# Designing a minibinder against a DUF1311 protein

The target was a DUF1311 domain-containing protein from Vibrionales, possibly only one domain of it. The binder was a 69-residue minibinder. Every structure and every effect described here was computed rather than measured.

Target sequence: MFYKRLLVLALPLTFVFPIHAETFGERMERIEQENALAKTMSEEQVELIQKVVQSNHCAKVALTHHQRILGQYKVETSSSELFIKWRQLGKQLDDQYETDYPGYPKHVFQEYPAASSKVDGYLFALIDNGLNEQSWIAKEFKHCKKNKLISQT

Starting design: ETLKEKLKTIAAGLKDAIPGDVEFYLMIILGALAKDKDNPEIVKMVKKAAEKALETGDISEVIKVVESL

A model of the two together, with the target as the first chain:
Amino acid sequence: MFYKRLLVLALPLTFVFPIHAETFGERMERIEQENALAKTMSEEQVELIQKVVQSNHCAKVALTHHQRILGQYKVETSSSELFIKWRQLGKQLDDQYETDYPGYPKHVFQEYPAASSKVDGYLFALIDNGLNEQSWIAKEFKHCKKNKLISQT
Amino acid sequence: ETLKEKLKTIAAGLKDAIPGDVEFYLMIILGALAKDKDNPEIVKMVKKAAEKALETGDISEVIKVVESL
């Protein structure tokens, strides 16, 4: 995409390398290769993906609990501690994924910004349908606090 | 866990934080400093940098200070 174009744009001469953007055919071939790789995922690899996704979810839930239930005027050590623990675990496991499974695609929610947006989107959907988003946050926070991935410390 | 270890863990997260999470990380740092009684020089130094980061939105100094501990 444009990432390689940024690296090439630093050339000092007026000549142009015969560099082309990914064609439709090249993109379809890449997608086919990625799909083939996904079919080879082991149970251990899928479990690691699920742990990263869970960690990002629970990190955002902890932050959301602090903001919407406790309010920014209170220091809540369990919410902030849980946020830090889940963020740290999520980064650690995602780095492990990149190390153990190089070249494999990542689940969209292995990326924390996407996981954060997912939780926000779900909260807004609850509000738009007249449902109790604060009850959902409190329930999810309780589940994240008791989760065995983090509670053993 | 020492104050240094705790601050380094928080700062590692802050370094990669999305913009919407930055204030929360800074608040966590300030909370950890407020509870500490054993490290007054670290508290003074890090508190100054974290408060500046809250005012300016620039986290570079608080990251550098914590990483130097």

The starting design lay against a largely helical site, mainly through its second helix. There, Phe24 rested on the target's Leu63, His66, Ser80 and Phe83, Tyr25 on Phe83 and Ile84, and Ile28 on Ser80, Phe83 and Ile84. Binder Asp21 touched target Leu63 and hydrogen-bonded to Tyr112. From the binder's first helix, Thr9 met target Gln88 and Ile10 met Ile84, while Ile18, in the following loop, lay on target Tyr112 and Pro113.

Each variant carried one or more swaps in the binder and was compared with the parent sequence, meaning the best design up to that point.

## 1. Tyr25Lys

Tyr25Lys seemed to diminish predicted affinity sharply. The tyrosine ring had covered target Phe83 and Ile84, and with lysine the binder could not be placed reliably. A flexible, charged chain was probably a poor substitute on this nonpolar patch.

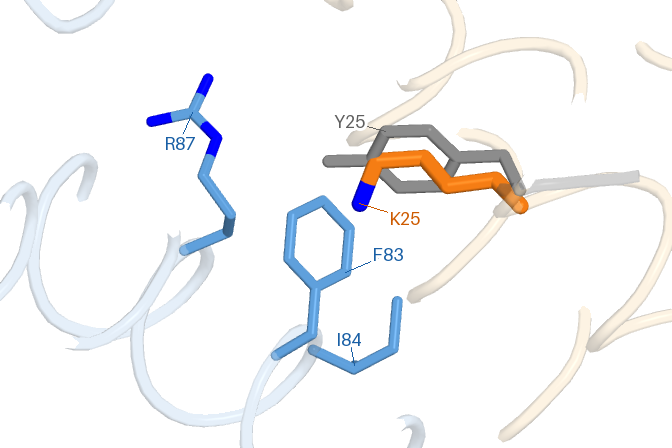
Tyr25Lys laid onto the parent's pose near Phe83, Ile84 and Arg87, with the old side chain gray, the new one orange and target residues blue. The close-ups each come from a single predicted structure, whose polar contacts are dashed; the text counts only contacts that most of the models share.

## 2. Asp21Tyr

Predicted affinity following Asp21Tyr turned out far lower. The small carboxylate had hydrogen-bonded to target Tyr112 beside Leu63, whereas the variant had no dependable binding mode. Added bulk, lost charge or both may have been responsible.

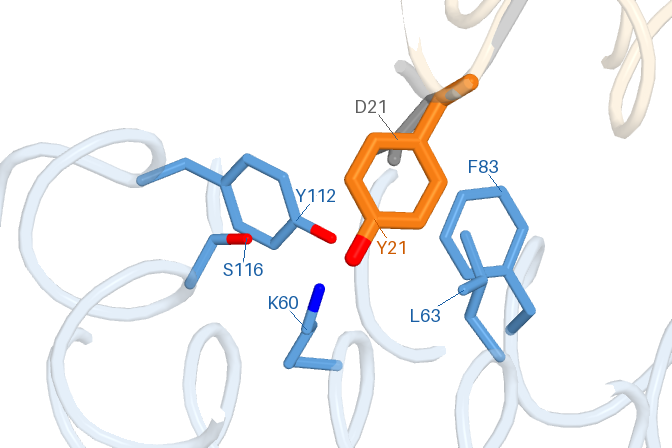
Asp21Tyr laid onto the parent's pose near target Leu63, Phe83 and Tyr112.

## 3. Tyr25Glu

Judged against the parent sequence, Tyr25Glu conferred greatly diminished binding in the prediction, and the binder's position became uncertain. Since both charges had now fared badly here, the likely problem was trading an aromatic ring for a charged group against target Phe83 and Ile84.

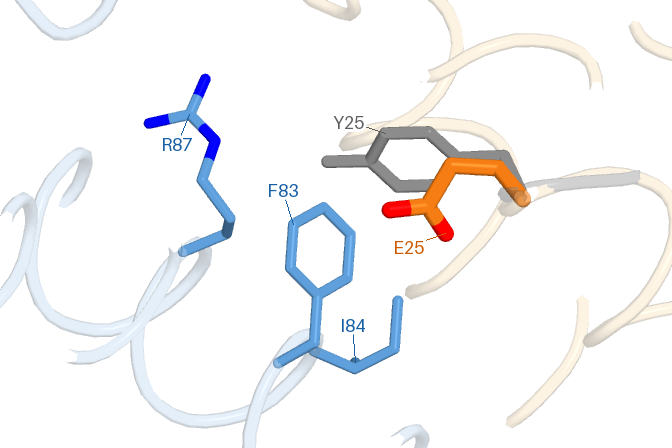
Tyr25Glu overlaid on the parent's pose beside target Phe83, Ile84 and Arg87.

## 4. Thr9Trp + Asp21Met + Tyr25Ile

When Thr9Trp + Asp21Met + Tyr25Ile was introduced, the modelled complex was much weaker and lacked a well-defined arrangement. The swaps replaced the threonine on target Gln88, the carboxylate bonded to Tyr112 and the ring on Phe83 and Ile84. Hydrophobic replacements were apparently not enough, though no single swap could be blamed.

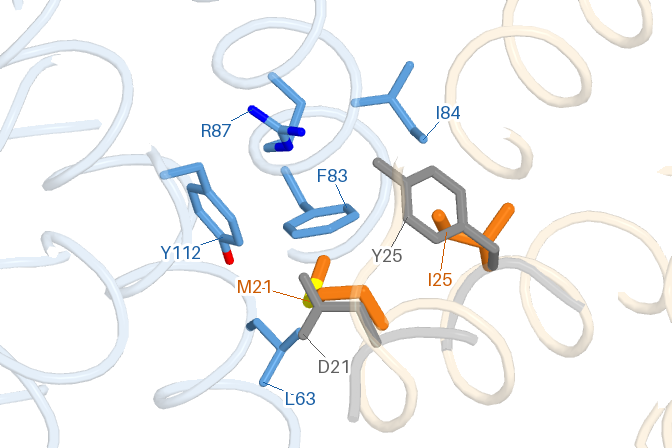
Asp21Met and Tyr25Ile laid onto the parent's pose near target Leu63, Phe83, Ile84 and Tyr112.

## 5. Leu33Val + Ala34Glu

Leu33Val + Ala34Glu seemed to enhance predicted affinity. Both positions lay in the second helix, and neither touched the target consistently before or after, so the contacts did not explain the gain. This variant became the parent sequence.

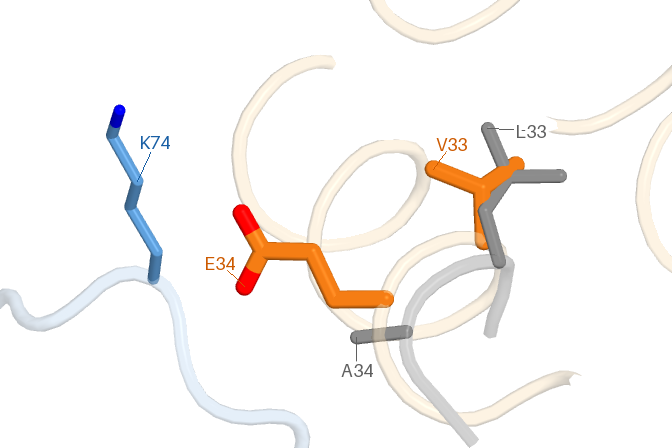
Leu33Val and Ala34Glu, shown with target Lys74.

## 6. Asp21Glu + Tyr25Leu

Computed affinity following Asp21Glu + Tyr25Leu turned out much lower, although the binder still had a defined position. The longer Glu21 left target Leu63, kept the Tyr112 hydrogen bond, and gained packing on Phe83 and a salt bridge with Arg87. Leu25 held on to Phe83 but not Ile84, which binder Ile10 also lost.

Elsewhere, binder Asp16 gained a backbone hydrogen bond to target Arg87, and binder Lys35 paired with Glu76. The new polar contacts thus did not rescue the design. The missing tyrosine was a plausible cause, but the pair could not be separated.

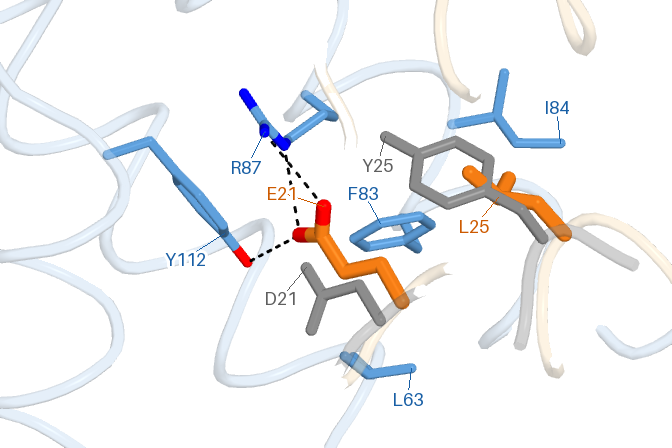
Asp21Glu and Tyr25Leu beside target Phe83, Ile84, Arg87 and Tyr112.

## 7. Thr9His + Asp16Tyr + Ile28Val

Relative to the parent sequence, Thr9His + Asp16Tyr + Ile28Val gave far poorer predicted binding. Thr9 had touched target Gln88, Asp16 had only grazed Lys91, and Ile28 had packed against Ser80 and Ile84. No reliable complex emerged to show whether the shorter valine or the new rings on the first helix mattered more.

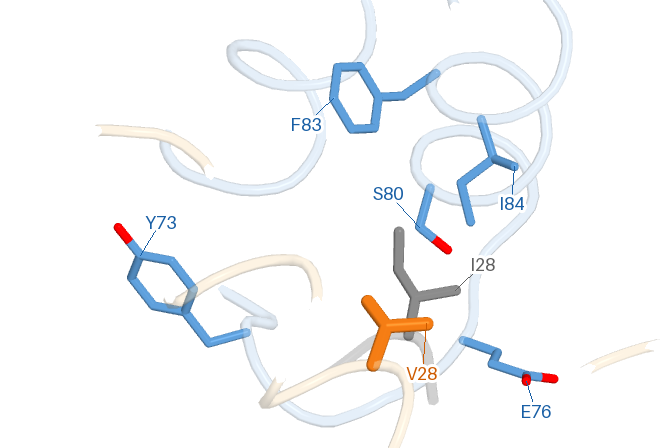
Ile28Val near target Ser80, Phe83 and Ile84.

## 8. Tyr25His + Gly31Arg + Lys35Asp

When Tyr25His + Gly31Arg + Lys35Asp was introduced, the predicted complex was far weaker, with no settled geometry. Of the three original residues, only Tyr25 had made steady contact. A smaller, more polar histidine may have covered target Phe83 and Ile84 poorly, though the charged swaps farther along the helix could also have contributed.

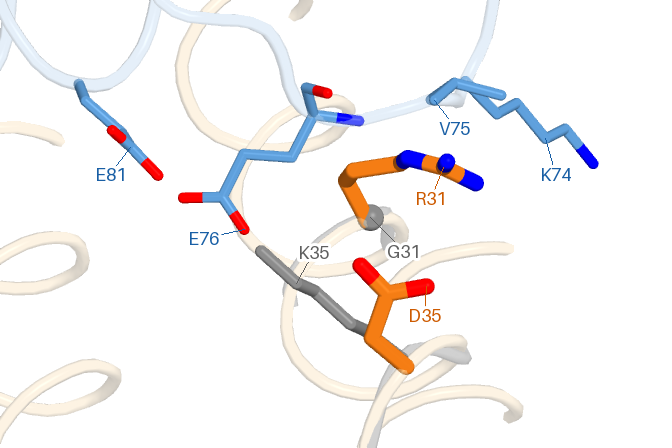
Gly31Arg and Lys35Asp laid onto the parent's pose near target Lys74, Val75 and Glu76.

## 9. Phe24Met + Met27Phe

Phe24Met + Met27Phe appeared to cut modelled affinity heavily and left the binding mode unresolved. Phe24 had sat among target Leu63, His66, Ser80 and Phe83, while Met27 had touched Gln72 in a loop. The exchange preserved composition but moved the rigid ring away from the site it had filled, which may explain the loss.

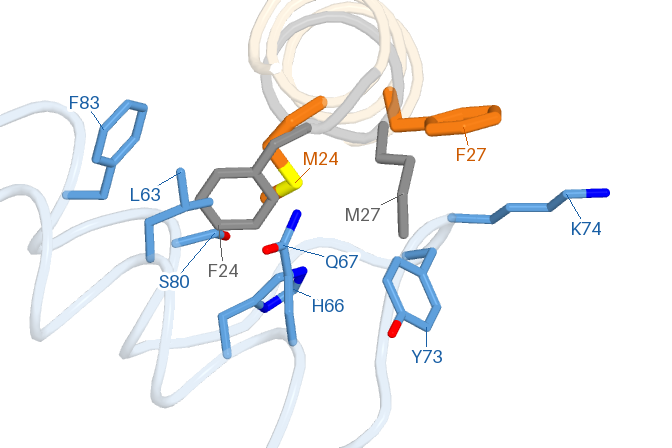
Phe24Met and Met27Phe near target Leu63, His66, Tyr73 and Phe83.

## 10. Ile18Glu + Asp21Glu + Phe24Leu

Expected affinity following Ile18Glu + Asp21Glu + Phe24Leu turned out far lower, and the binder could not be positioned with confidence. The swaps put a charge where Ile18 had lain on target Tyr112 and Pro113, lengthened the acid bonded to Tyr112, and removed the central ring. Lost nonpolar packing was a reasonable but unproven explanation.

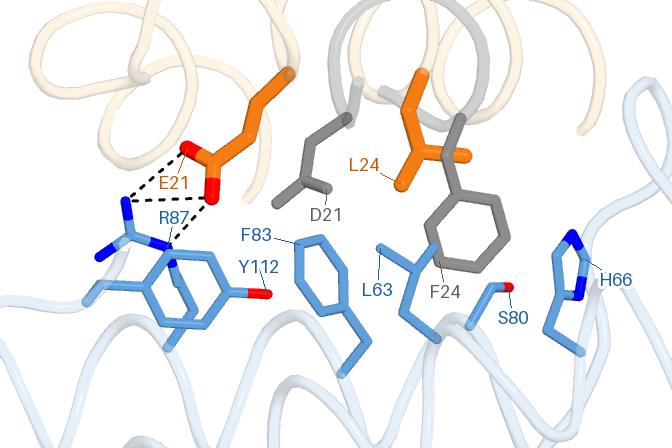
Asp21Glu and Phe24Leu near target Leu63, Phe83, Arg87 and Tyr112.

## 11. Tyr25Glu + Met27Arg

Judged against the parent sequence, Tyr25Glu + Met27Arg conferred much weaker computed binding, without a trustworthy placement. Charges replaced both the ring on target Phe83 and Ile84 and the methionine on Gln72. Tyr25Glu had already been very costly alone, so little could be learned about Arg27.

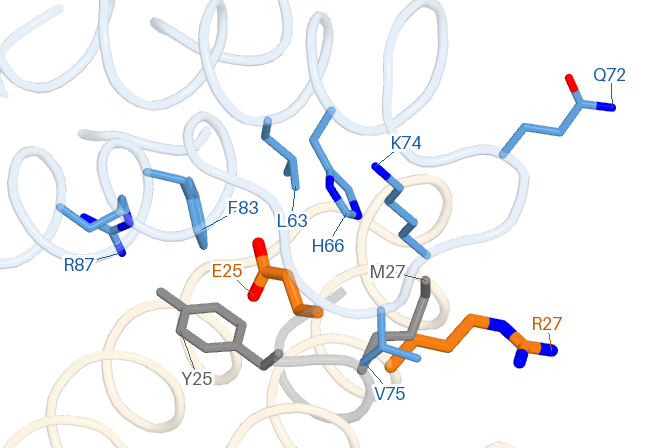
Tyr25Glu and Met27Arg near target Gln72, Lys74, Phe83 and Arg87.

## 12. Thr9Lys + Asp21Glu + Met27Asn

When Thr9Lys + Asp21Glu + Met27Asn was introduced, the modelled complex was tighter, and the binder shifted on the target. Glu21 again left Leu63, packed on Phe83, formed a salt bridge with Arg87 and kept the hydrogen bond to Tyr112. Lys9 lost target Gln88 and only brushed Ile84, while position 27 moved from Gln72 to Lys74.

Binder Lys6 gained a salt bridge with target Glu76, and Asp16 a backbone hydrogen bond to Arg87. Meanwhile, Ile10 and Tyr25 lost target Ile84, and Ile28 lost Ser80. Glutamate's extra reach plausibly helped, this time with Phe24 and Tyr25 both intact, but it was never tested alone. All three swaps passed into the parent sequence.

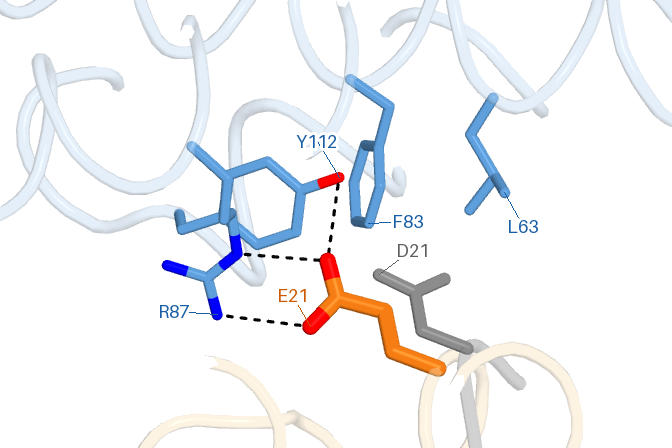
Asp21Glu among target Leu63, Phe83, Arg87 and Tyr112.

## 13. Glu21Lys + Lys35Met

Glu21Lys + Lys35Met seemed to diminish predicted affinity greatly, leaving no clear docking arrangement. Lys35 had made only slight contact with target Glu76, whereas Glu21 had engaged Phe83, Arg87 and Tyr112. Turning the arginine's salt-bridge partner into a like charge was the more probable cause.

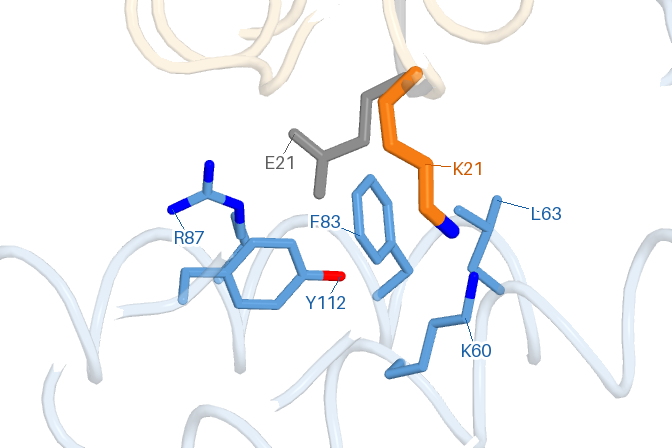
Glu21Lys laid onto the parent's pose near target Phe83, Arg87 and Tyr112.

## 14. Glu21Trp

Modelled affinity following Glu21Trp turned out far lower, and the complex was poorly defined. Tryptophan could not replace the salt bridge with target Arg87, and its bulk may have crowded Phe83 and Tyr112. Together with Asp21Tyr, this suggested that the site preferred an acid to a ring, despite its aromatic neighbours.

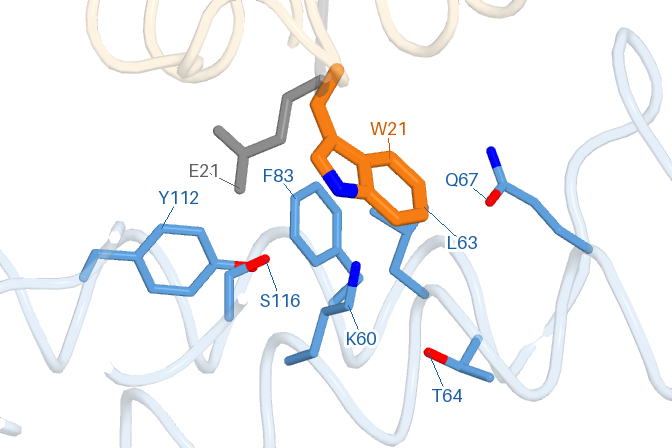
Glu21Trp overlaid on the parent's pose near target Leu63, Phe83 and Tyr112.

## 15. Ile28Gln

Compared with the parent sequence, Ile28Gln conferred improved predicted binding. Since the binder's shift, Ile28 had rested against target Glu76. Glutamine instead hydrogen-bonded to the backbone of Lys74 and Glu76 and packed on Val75. Loops often leave backbone groups exposed, and an amide can satisfy them where a hydrocarbon cannot, which probably explained the gain.

Binder Lys35 also formed a salt bridge with target Glu76, while Ile18 lost Pro113, and Asn27 and Leu30 lost Lys74. The swap was kept in the parent sequence.

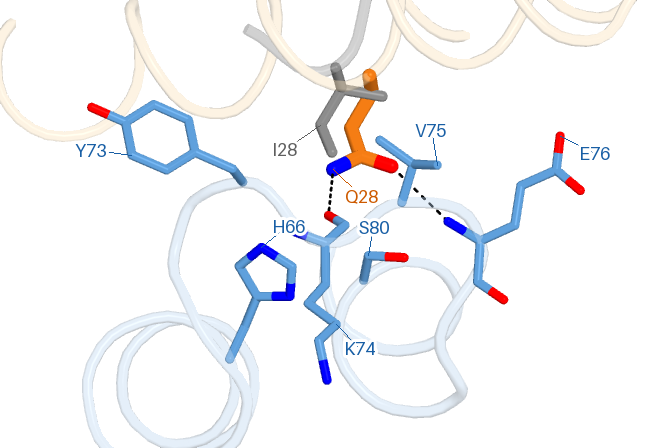
Ile28Gln beside target Lys74, Val75 and Glu76.

## 16. Glu21Arg + Glu23Gly

When Glu21Arg + Glu23Gly was introduced, the computed complex was much weaker and had no reliable orientation. Arg21 would presumably have repelled target Arg87, the former salt-bridge partner. Glycine removed the side chain that had hydrogen-bonded to target Gln72 and may also have loosened the second helix.

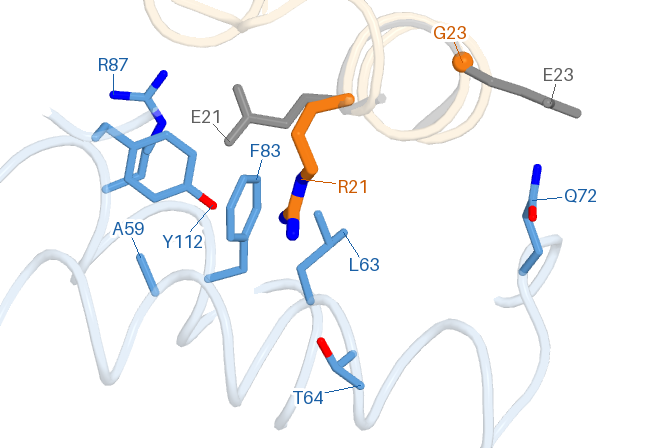
Glu21Arg and Glu23Gly laid onto the parent's pose near target Gln72, Arg87 and Tyr112.

## The resulting design and what the target wanted

The best design was variant 15, carrying Thr9Lys + Asp21Glu + Met27Asn + Ile28Gln + Leu33Val + Ala34Glu. It was predicted to bind far better than the starting design, with a confidently modelled interface.

Final design: ETLKEKLKKIAAGLKDAIPGEVEFYLNQILGAVEKDKDNPEIVKMVKKAAEKALETGDISEVIKVVESL

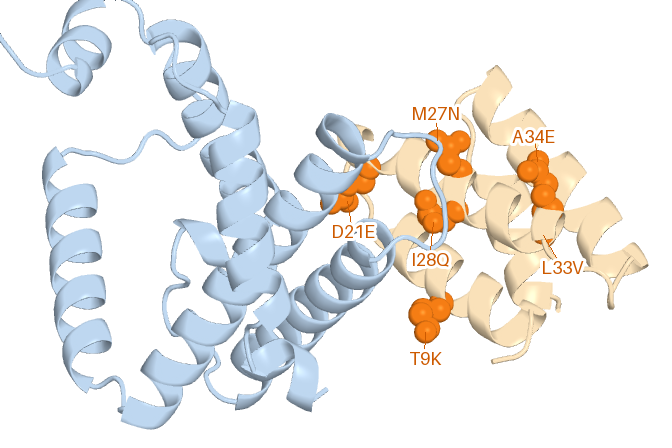
The final complex, with the target pale blue, the binder pale orange and side chains that differ from the start as orange spheres.

The predictions favored an aromatic centre on the binder's second helix, with Phe24 among target Leu63, His66, Ser80, Phe83 and Ile84, and Tyr25 on Phe83. Every variant that replaced either ring fared far worse, although Phe24 was never changed alone.

On one side, they favored an acid at binder position 21, where glutamate linked target Arg87 and Tyr112, with the nonpolar Ile18 also resting on Tyr112. On the other, they favored a hydrogen-bonding amide at position 28 for the backbone of the target's Lys74 to Glu76 loop. Binder Lys6 and Lys35 paired with target Glu76, and Glu23 bonded to Gln72, though their separate contributions were not established.

The predictions argued against positive or bulky side chains at position 21, charges at position 25, and giving up either central ring, even for another hydrophobic residue.